# Design review: an antibody Fv against a HypC/HybG/HupF chaperone

An arginine on one of the target's strands distinguished this site: in the starting model, two antibody aromatic rings lay against it and a glutamate paired with its charge. The target was a HypC/HybG/HupF family hydrogenase formation chaperone from Pseudomonadota. All structures and binding effects here were inferred by computation, not observed in experiments.

Target sequence: MCMAVPSRIVSMANGMATVEAFGTTRTTSLMLLEDEVAVGDYVILGVGGNFAAEKLAPELAAEALAYLAEVLDSGQA

Starting Fv: VH: QVQLQESGAGLVKPSETLSLTCGVAGGSSSSYFLSWIRQPPGKGLEWIGEIYSSGSANYNPSLKSRVTISVDTSKSQFSLKLSSVTAADTAVYYCAREDLKDPGPRVFHYWGQGTLVTVSS VL: DIQMTQSPSILSASVGDRVTITCRASQSISTFLAWYQQKPGKAPTLVIYDASKLASGVPSRFSGTESGTEFTLTISSLQPDDFATYYCQQGKNLPLTFGQGTKLEIK

Predicted complex (target, then binder):
């Protein structure tokens, strides 16, 4: 069972976004999204990360990120 | 319930650095944007900048050369430093943040009470 | 930067009146518009988000609408508690920007 990692939009310009998940940033295209997005929204990236495939509801993103953070922190301080 | 509280010196001399801290209590451990917003007496609101709780910051271009926003995630404390202040920087300073369960597009659900910083010789 | 222009700057009204406050964006902001209420000496509080959605705990006499780049806050029957200054705010692009405010005063 695979949990998609939500990426949060940190900046936007010219149909492109910089997104961040767990301290890692990358640039992705917004051109395939049907929904309007802004800085602070969450997206799921497509294969390879070159485009945003789906806008994710913020409460779902928060739940997914909290779960993933707990899994990652289970062996750490 | 999320609670925000600004603290710091209320009087700053011209050319010095304004320094404020925002303490965040309550809420989840999720990452979020926290903003600093100011309001000169009798005037409107100006967004200073923001920081994602993981440390990425965005600044208002009008202030970018003078402003630094930082976070200490272990203490849930955010700081604002504004260098080279003048009388024009006299304002009430607020920290404000989003609510992750009821997000609008970049809205400020939670505000601190605000703290007045006066720049005077 | 996206400029937000509010009108009127001051609005005088009586309890029971229907009032409207308008905010115009200098370019398209989709529905990324919020309205705040601020009373003297207090922090702003959220009234409307996403152009038309009522924030939690806000009375139903408040409503928001949009048409293109114009956004309207309406109070259907003004109550004493509603006399305050109102600000719109766009959330589409950085820097985040506010309208200059509308002071709603008792007539």
């Amino acid at each position: 069972m695979c949990m998609a990692v939500p990426s949060r939009i940190v900046s936007m310009a010219n149909g492109m976004a910089t997104v961040e998940a767990f301290g890692t940033t990358r640039t992705t295209s917004l051109m395939l999204l049907e929904d309007e997005v802004a800085v602070g929204d969450y997206v799921i990236l497509g294969v390879g990360g070159n485009f945003a495939a789906e806008k994710l509801a913020p409460e779902l993103a928060a739940e997914a990120l909290a779960y993933l953070a707990e899994v990652l922190d289970s062996g750490q301080a | 319930q999320v609670q925000l509280q600004e603290s710091g010196a209320g009087l700053v001399k011209p050319s010095e650095t304004l320094s404020l801290t925002c303490g965040v209590a309550g809420g989840s451990s999720s990452s979020y944007f926290l903003s600093w917003i100011r309001q000169p007496p009798g005037k409107g609101l100006e967004w200073i900048g923001e920081i994602y709780s993981s440390g990425s910051a965005n600044y208002n271009p009008s202030l970018k050369s003078r402003v630094t926003i930082s976070v200490d995630t272990s203490k849930s404390q955010f700081s604002l430093k504004l260098s080279s202040v003048t009388a024009a920087d006299t304002a009430v300073y607020y920290c404000a943040r989003e609510d992750l369960k009821d997000p609008g597009p970049r809205v400020f659900h939670y505000w601190g009470q605000g703290t007045l910083v006066t720049v005077s010789s | 930067d996206i400029q937000m222009t509010q009108s009127p700057s001051i609005l005088s009204a009586s309890v029971g009146d229907r009032v409207t406050i308008t905010c115009r964006a200098s370019q398209s902001i989709s529905t990324f518009l919020a309205w705040y209420q601020q009373k003297p000496g207090k922090a702003p509080t959220l009234v409307i988000y996403d152009a038309s959605k009522l924030a939690s705990g806000v009375p139903s006499r408040f409503s928001g609408t949009e048409s293109g780049t114009e956004f309207t806050l309406t109070i259907s029957s003004l109550q004493p508690d509603d006399f305050a200054t109102y600000y719109c705010q766009q959330g589409k692009n950085l820097p985040l920007t506010f309208g200059q405010g509308t002071k709603l005063e008792i007539k």

Numbering runs sequentially along each chain, not by an antibody scheme. Heavy-chain F33, Y52 and E98 surrounded that arginine, target R8, while heavy-chain R106 and the light chain met the target's E36–V39 loop. Each design was built on the baseline, the best design up to that point.

## Heavy-chain R106Y + light-chain F32W

Compared with the baseline, this design showed a predicted loss of affinity. Heavy-chain R106 had lain against target V39 and hydrogen-bonded to its backbone, while light-chain F32 had covered target A38. The bulkier rings may have fitted poorly, but the design could not be placed reliably.

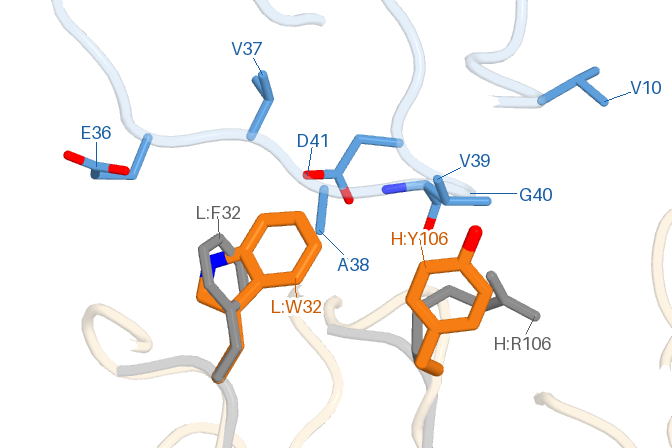
Light-chain F32W and heavy-chain R106Y are overlaid on the baseline pose near target A38 and V39, with old side chains gray, new ones orange and target residues blue. These views use one predicted model apiece and draw its polar contacts as dashes; a bond that most other predictions lack is treated as absent in the text.

## Heavy-chain Y52A + R106Y

The prediction flagged a possible affinity loss. Alanine removed the heavy-chain ring that had rested on target R8 and E20. With no dependable pose and R106Y present again, its own cost was unclear.

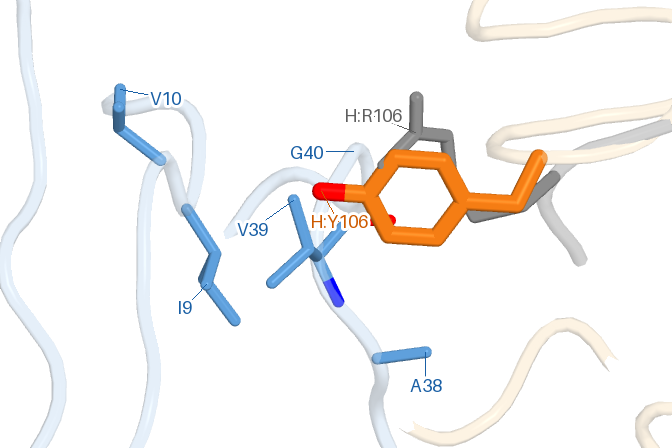
Heavy-chain R106Y is overlaid on the baseline pose near target V39 and G40.

## Heavy-chain F33I + light-chain F32M

With these changes, modelled binding appeared diminished. Heavy-chain F33 had contacted target R8, and light-chain F32 target A38. Losing two flat rings plausibly weakened the packing, although the new arrangement was uncertain.

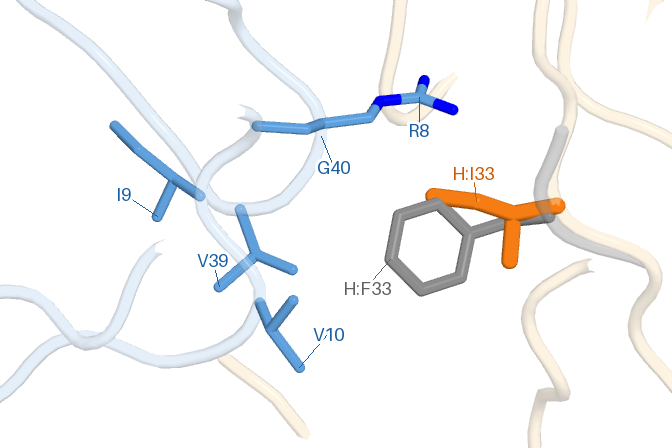
Heavy-chain F33I is overlaid on the baseline pose near target R8, V10 and V39.

## Heavy-chain S30D + Y52R

Relative to the baseline, this pair lost predicted affinity. Heavy-chain S30 had made no stable contact, whereas Y52R put a positive charge where a ring had met target R8. Repulsion was a possible cause, with no reliable pose to confirm it.

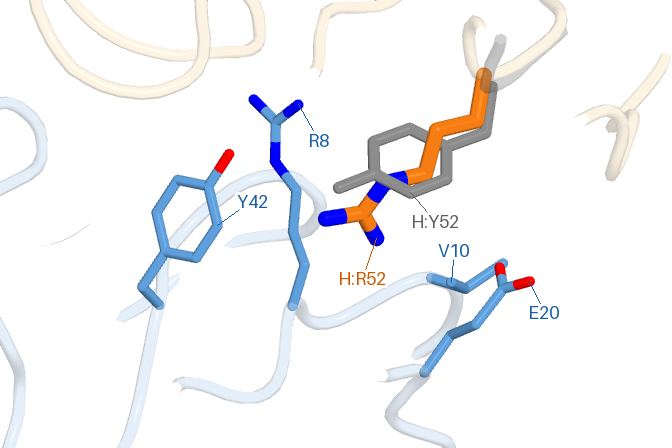
Heavy-chain Y52R is overlaid on the baseline pose beside target R8 and E20.

## Heavy-chain P103N + light-chain K92E

A possible drop in computed affinity was flagged. Heavy-chain P103 had no lasting contact, but light-chain K92 had formed a salt bridge with target E36 and a hydrogen bond to the V37 backbone. Reversing its charge may have set two acids against each other, though the pose was unresolved.

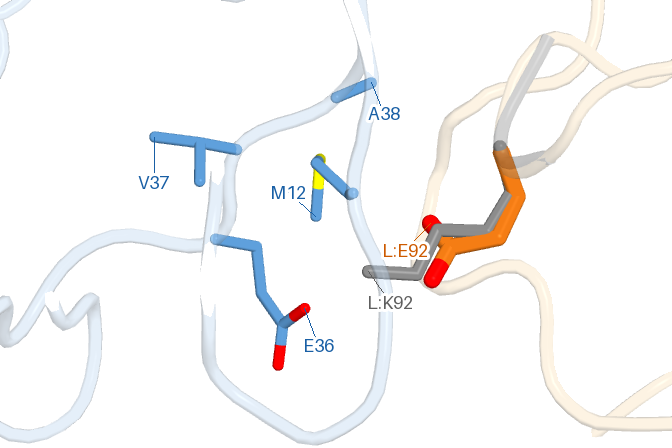
Light-chain K92E is overlaid on the baseline pose beside target E36 and V37.

## Heavy-chain Y32W + R106K

In the presence of this pair, predicted binding appeared weaker. Heavy-chain Y32 had only grazed target R8, and R106 had held target V39. Lysine kept the charge but offered different hydrogen-bond geometry. Without a trustworthy pose, neither change could be singled out.

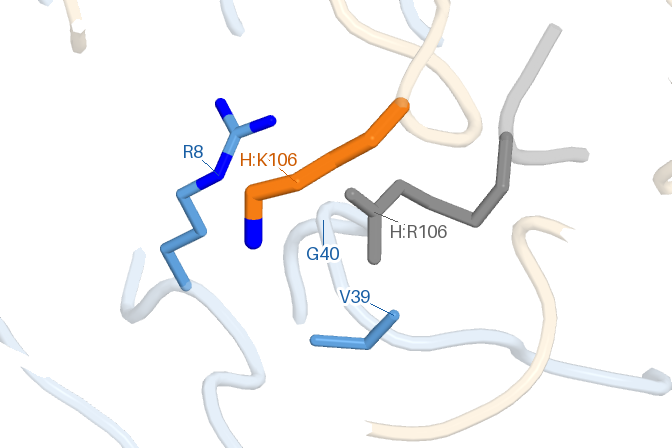
Heavy-chain R106K is shown with target R8, V39 and G40.

## Light-chain S30N + K92M

Against the baseline, this design lost computed affinity. Light-chain S30 had only brushed target E36, while K92 had paired with its charge. Methionine cannot form that salt bridge, a plausible cost even though the design's placement was uncertain.

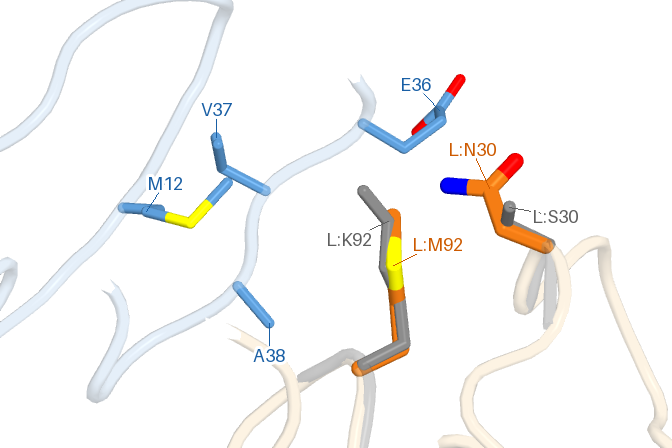
Light-chain S30N and K92M are overlaid on the baseline pose near target E36 and V37.

## Heavy-chain Y52R + S54R

Modelling flagged a possible loss of affinity. Heavy-chain Y52 had lain against target R8 and E20, and S54 had hydrogen-bonded to E20. Arginines might suit that acid, but the lost ring and nearby R8 may have outweighed any attraction. No reliable pose emerged.

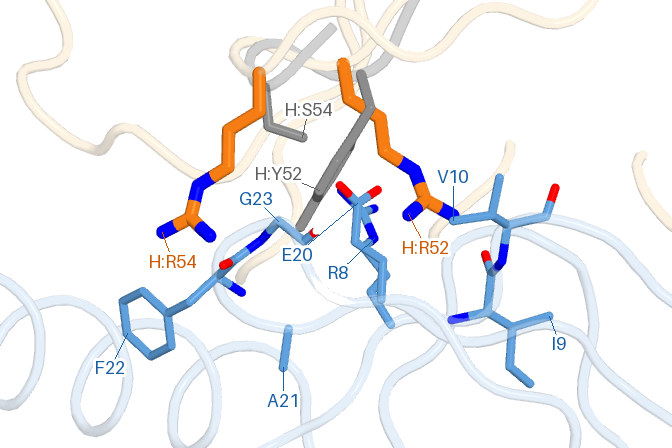
Heavy-chain Y52R and S54R are overlaid on the baseline pose near target R8 and E20.

## Heavy-chain S56I + D102N

With this pair, predicted binding appeared enhanced. Heavy-chain position 56 traded a hydrogen bond to target E20 for packing on target V10, and Y52 replaced S54 as a hydrogen-bond partner of E20. Position 102 made no stable contact before or after. The hydrophobic match of isoleucine and valine was a plausible cause, though not isolated. Both changes entered the baseline.

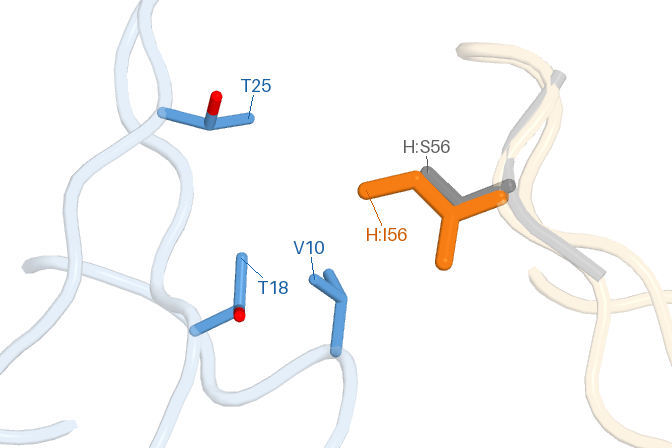
Heavy-chain S56I is shown near target V10, T18 and T25, with the old binder overlaid on the new pose.

## Light-chain F32Y + K92R

Compared with the baseline, this design gained predicted affinity. Light-chain Y32 kept the contact with target A38, reached D41, and hydrogen-bonded to D41 and K55, as an added hydroxyl would allow. Light-chain K92 had by then only rested against target E36; arginine restored the salt bridge and kept the V37 backbone bond. Either change could have helped, and both were kept.

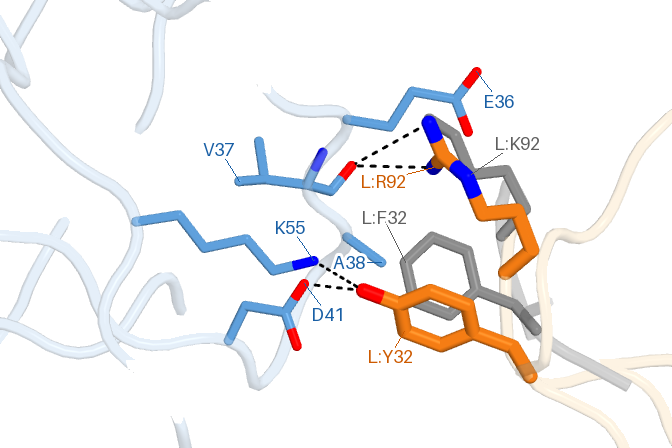
Light-chain F32Y and K92R are shown with target E36, V37, A38, D41 and K55.

## Heavy-chain F33Y + P103W

The prediction flagged a possible large affinity loss. Heavy-chain F33 had been nestled among target R8, V10 and V39, and P103 against target P58. A hydroxyl in that partly nonpolar space or the bulk of tryptophan could have been responsible, but no pose was dependable.

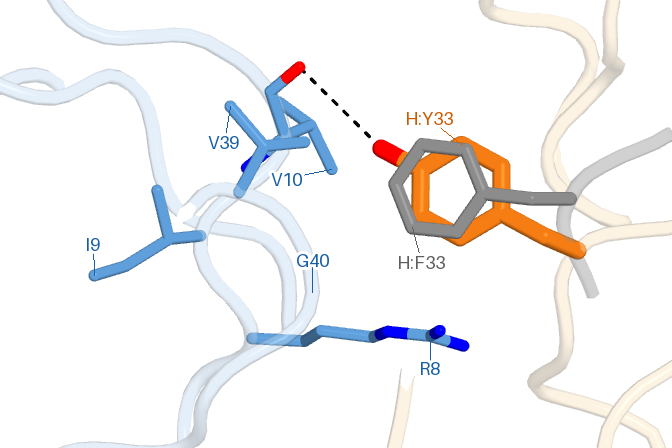
Heavy-chain F33Y is shown among target R8, V10 and V39.

## Heavy-chain L100E + light-chain L94D

With these changes, modelled binding appeared stronger. Heavy-chain L100 had skimmed target R8, and light-chain L94 had contacted target V39. Neither new acid made a stable contact, so the contacts did not explain the gain. Both were carried forward.

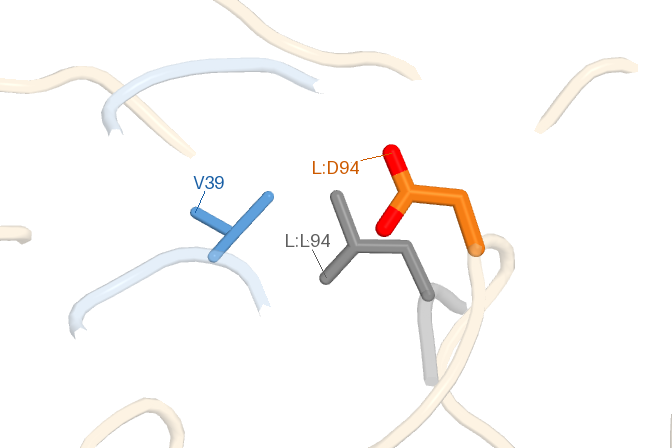
Light-chain L94D is shown with target V39.

## Heavy-chain F33I + I56W

Relative to the baseline, this design showed a large predicted loss of affinity. Heavy-chain F33 had touched target R8, V10, V39 and G40, whereas isoleucine reached only R8. Heavy-chain W56 added target T18 and T25 to its V10 contact, but Y52 lost its hold on target E20. The added packing apparently could not offset these losses.

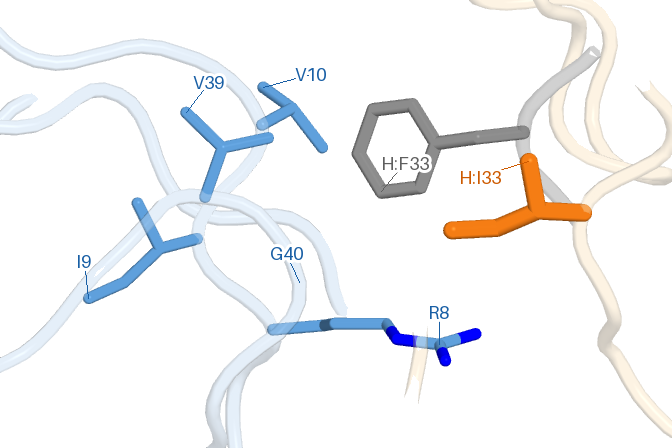
Heavy-chain F33I is shown with target R8, V10, V39 and G40.

## Heavy-chain I56L + light-chain Y32M

A possible steep fall in computed affinity was flagged. Heavy-chain L56 still met target V10. Light-chain M32 kept only target A38, giving up packing on V37 and D41 and hydrogen bonds to D41, K55 and the E36 backbone. That lost network was the likelier cause.

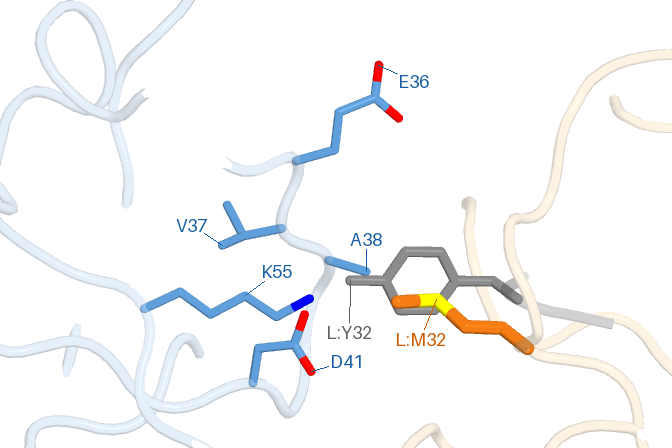
Light-chain Y32M is shown with target E36, A38, D41 and K55.

## Heavy-chain F33T + E98D

In the presence of this pair, predicted binding appeared diminished. Heavy-chain D98 preserved the salt bridge to target R8, but T33 scarcely reached R8 and lost the ring's other contacts. Heavy-chain S53 and S54 gained hydrogen bonds to target E20 as Y52 released it, which seemingly did not replace the aromatic packing.

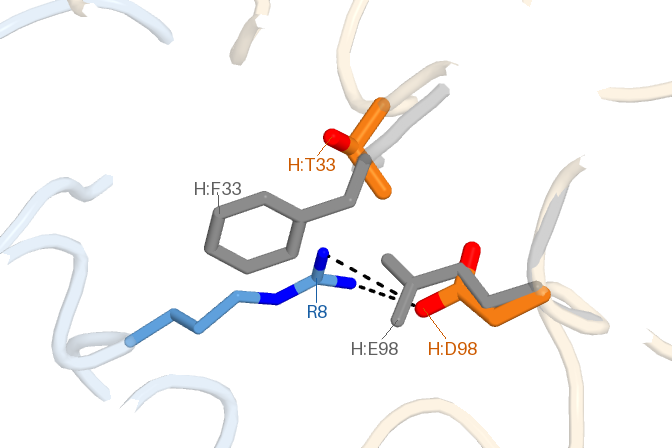
Heavy-chain F33T and E98D are shown beside target R8, with the old binder overlaid on the new pose.

## Heavy-chain P103L + R106Q

Against the baseline, this design gained computed affinity. Heavy-chain Q106 lay against target V39, by then the arginine's only contact, and position 103 shifted from grazing target P58 to grazing E59. Heavy-chain N102 gained hydrogen bonds to target R8 and Y42, suggesting an indirect benefit through loop rearrangement. Heavy-chain F33 lost its contact with target G40, and Y52 its hydrogen bond to target E20. Both changes were kept.

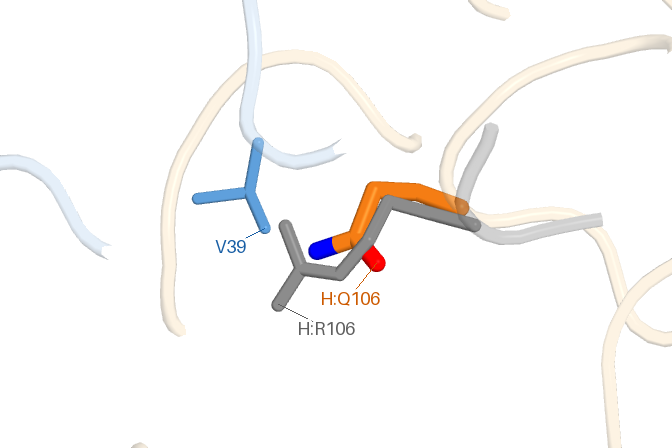
Heavy-chain R106Q is shown beside target V39.

## Heavy-chain S53Y + K101A

The prediction flagged this pair as possibly neutral for affinity. Neither original residue had a stable contact. Heavy-chain Y53 added a hydrogen bond to target E20 and A101 added nothing, so the extra bond brought no evident net benefit. The baseline stood.

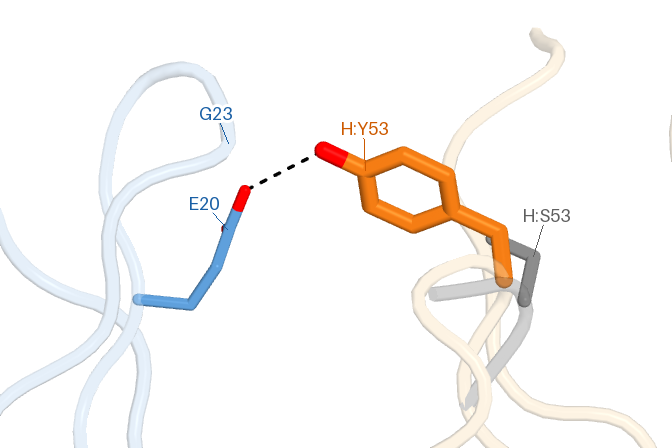
Heavy-chain S53Y is shown with target E20 and G23.

## Heavy-chain S56I + L100E + D102N + P103L + R106Q with light-chain F32Y + K92R + L94D

This combination was the best design. It was predicted to bind far better than the starting Fv, with moderate confidence in its modelled interface.

Final Fv: VH: QVQLQESGAGLVKPSETLSLTCGVAGGSSSSYFLSWIRQPPGKGLEWIGEIYSSGIANYNPSLKSRVTISVDTSKSQFSLKLSSVTAADTAVYYCAREDEKNLGPQVFHYWGQGTLVTVSS VL: DIQMTQSPSILSASVGDRVTITCRASQSISTYLAWYQQKPGKAPTLVIYDASKLASGVPSRFSGTESGTEFTLTISSLQPDDFATYYCQQGRNDPLTFGQGTKLEIK

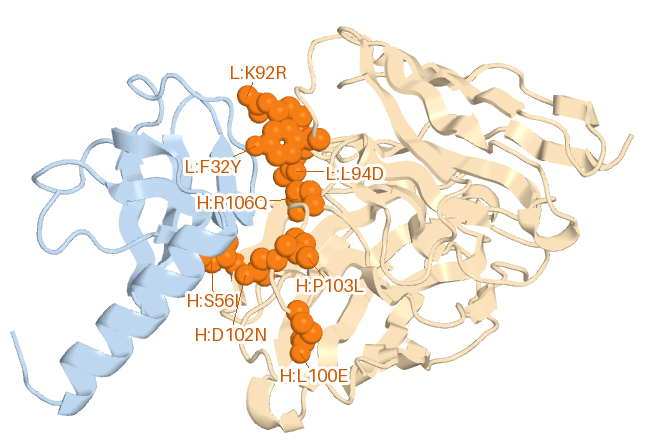
The final complex is shown with the target pale blue, the binder pale orange and the changed side chains as orange spheres.

## What the predictions favored

Around target R8, the predictions favored heavy-chain phenylalanine at 33, tyrosine at 52, an acid at 98 and a hydrogen-bonding asparagine at 102. Target V10 suited a hydrophobic isoleucine at heavy-chain 56, with N58 bonding to its backbone. At target V39, glutamine served at heavy-chain 106, so a positive charge seemed unnecessary there.

On the light chain, they favored tyrosine at 32, which combined packing on target A38 with hydrogen bonds to D41 and K55, and arginine at 92, facing target E36 and the V37 backbone.

They disfavored designs that replaced heavy-chain F33 or Y52, put tyrosine or lysine at heavy-chain 106, removed the positive charge at light-chain 92, or put methionine or tryptophan at light-chain 32. Because every change was tested with a partner, these preferences remained inferences about individual positions.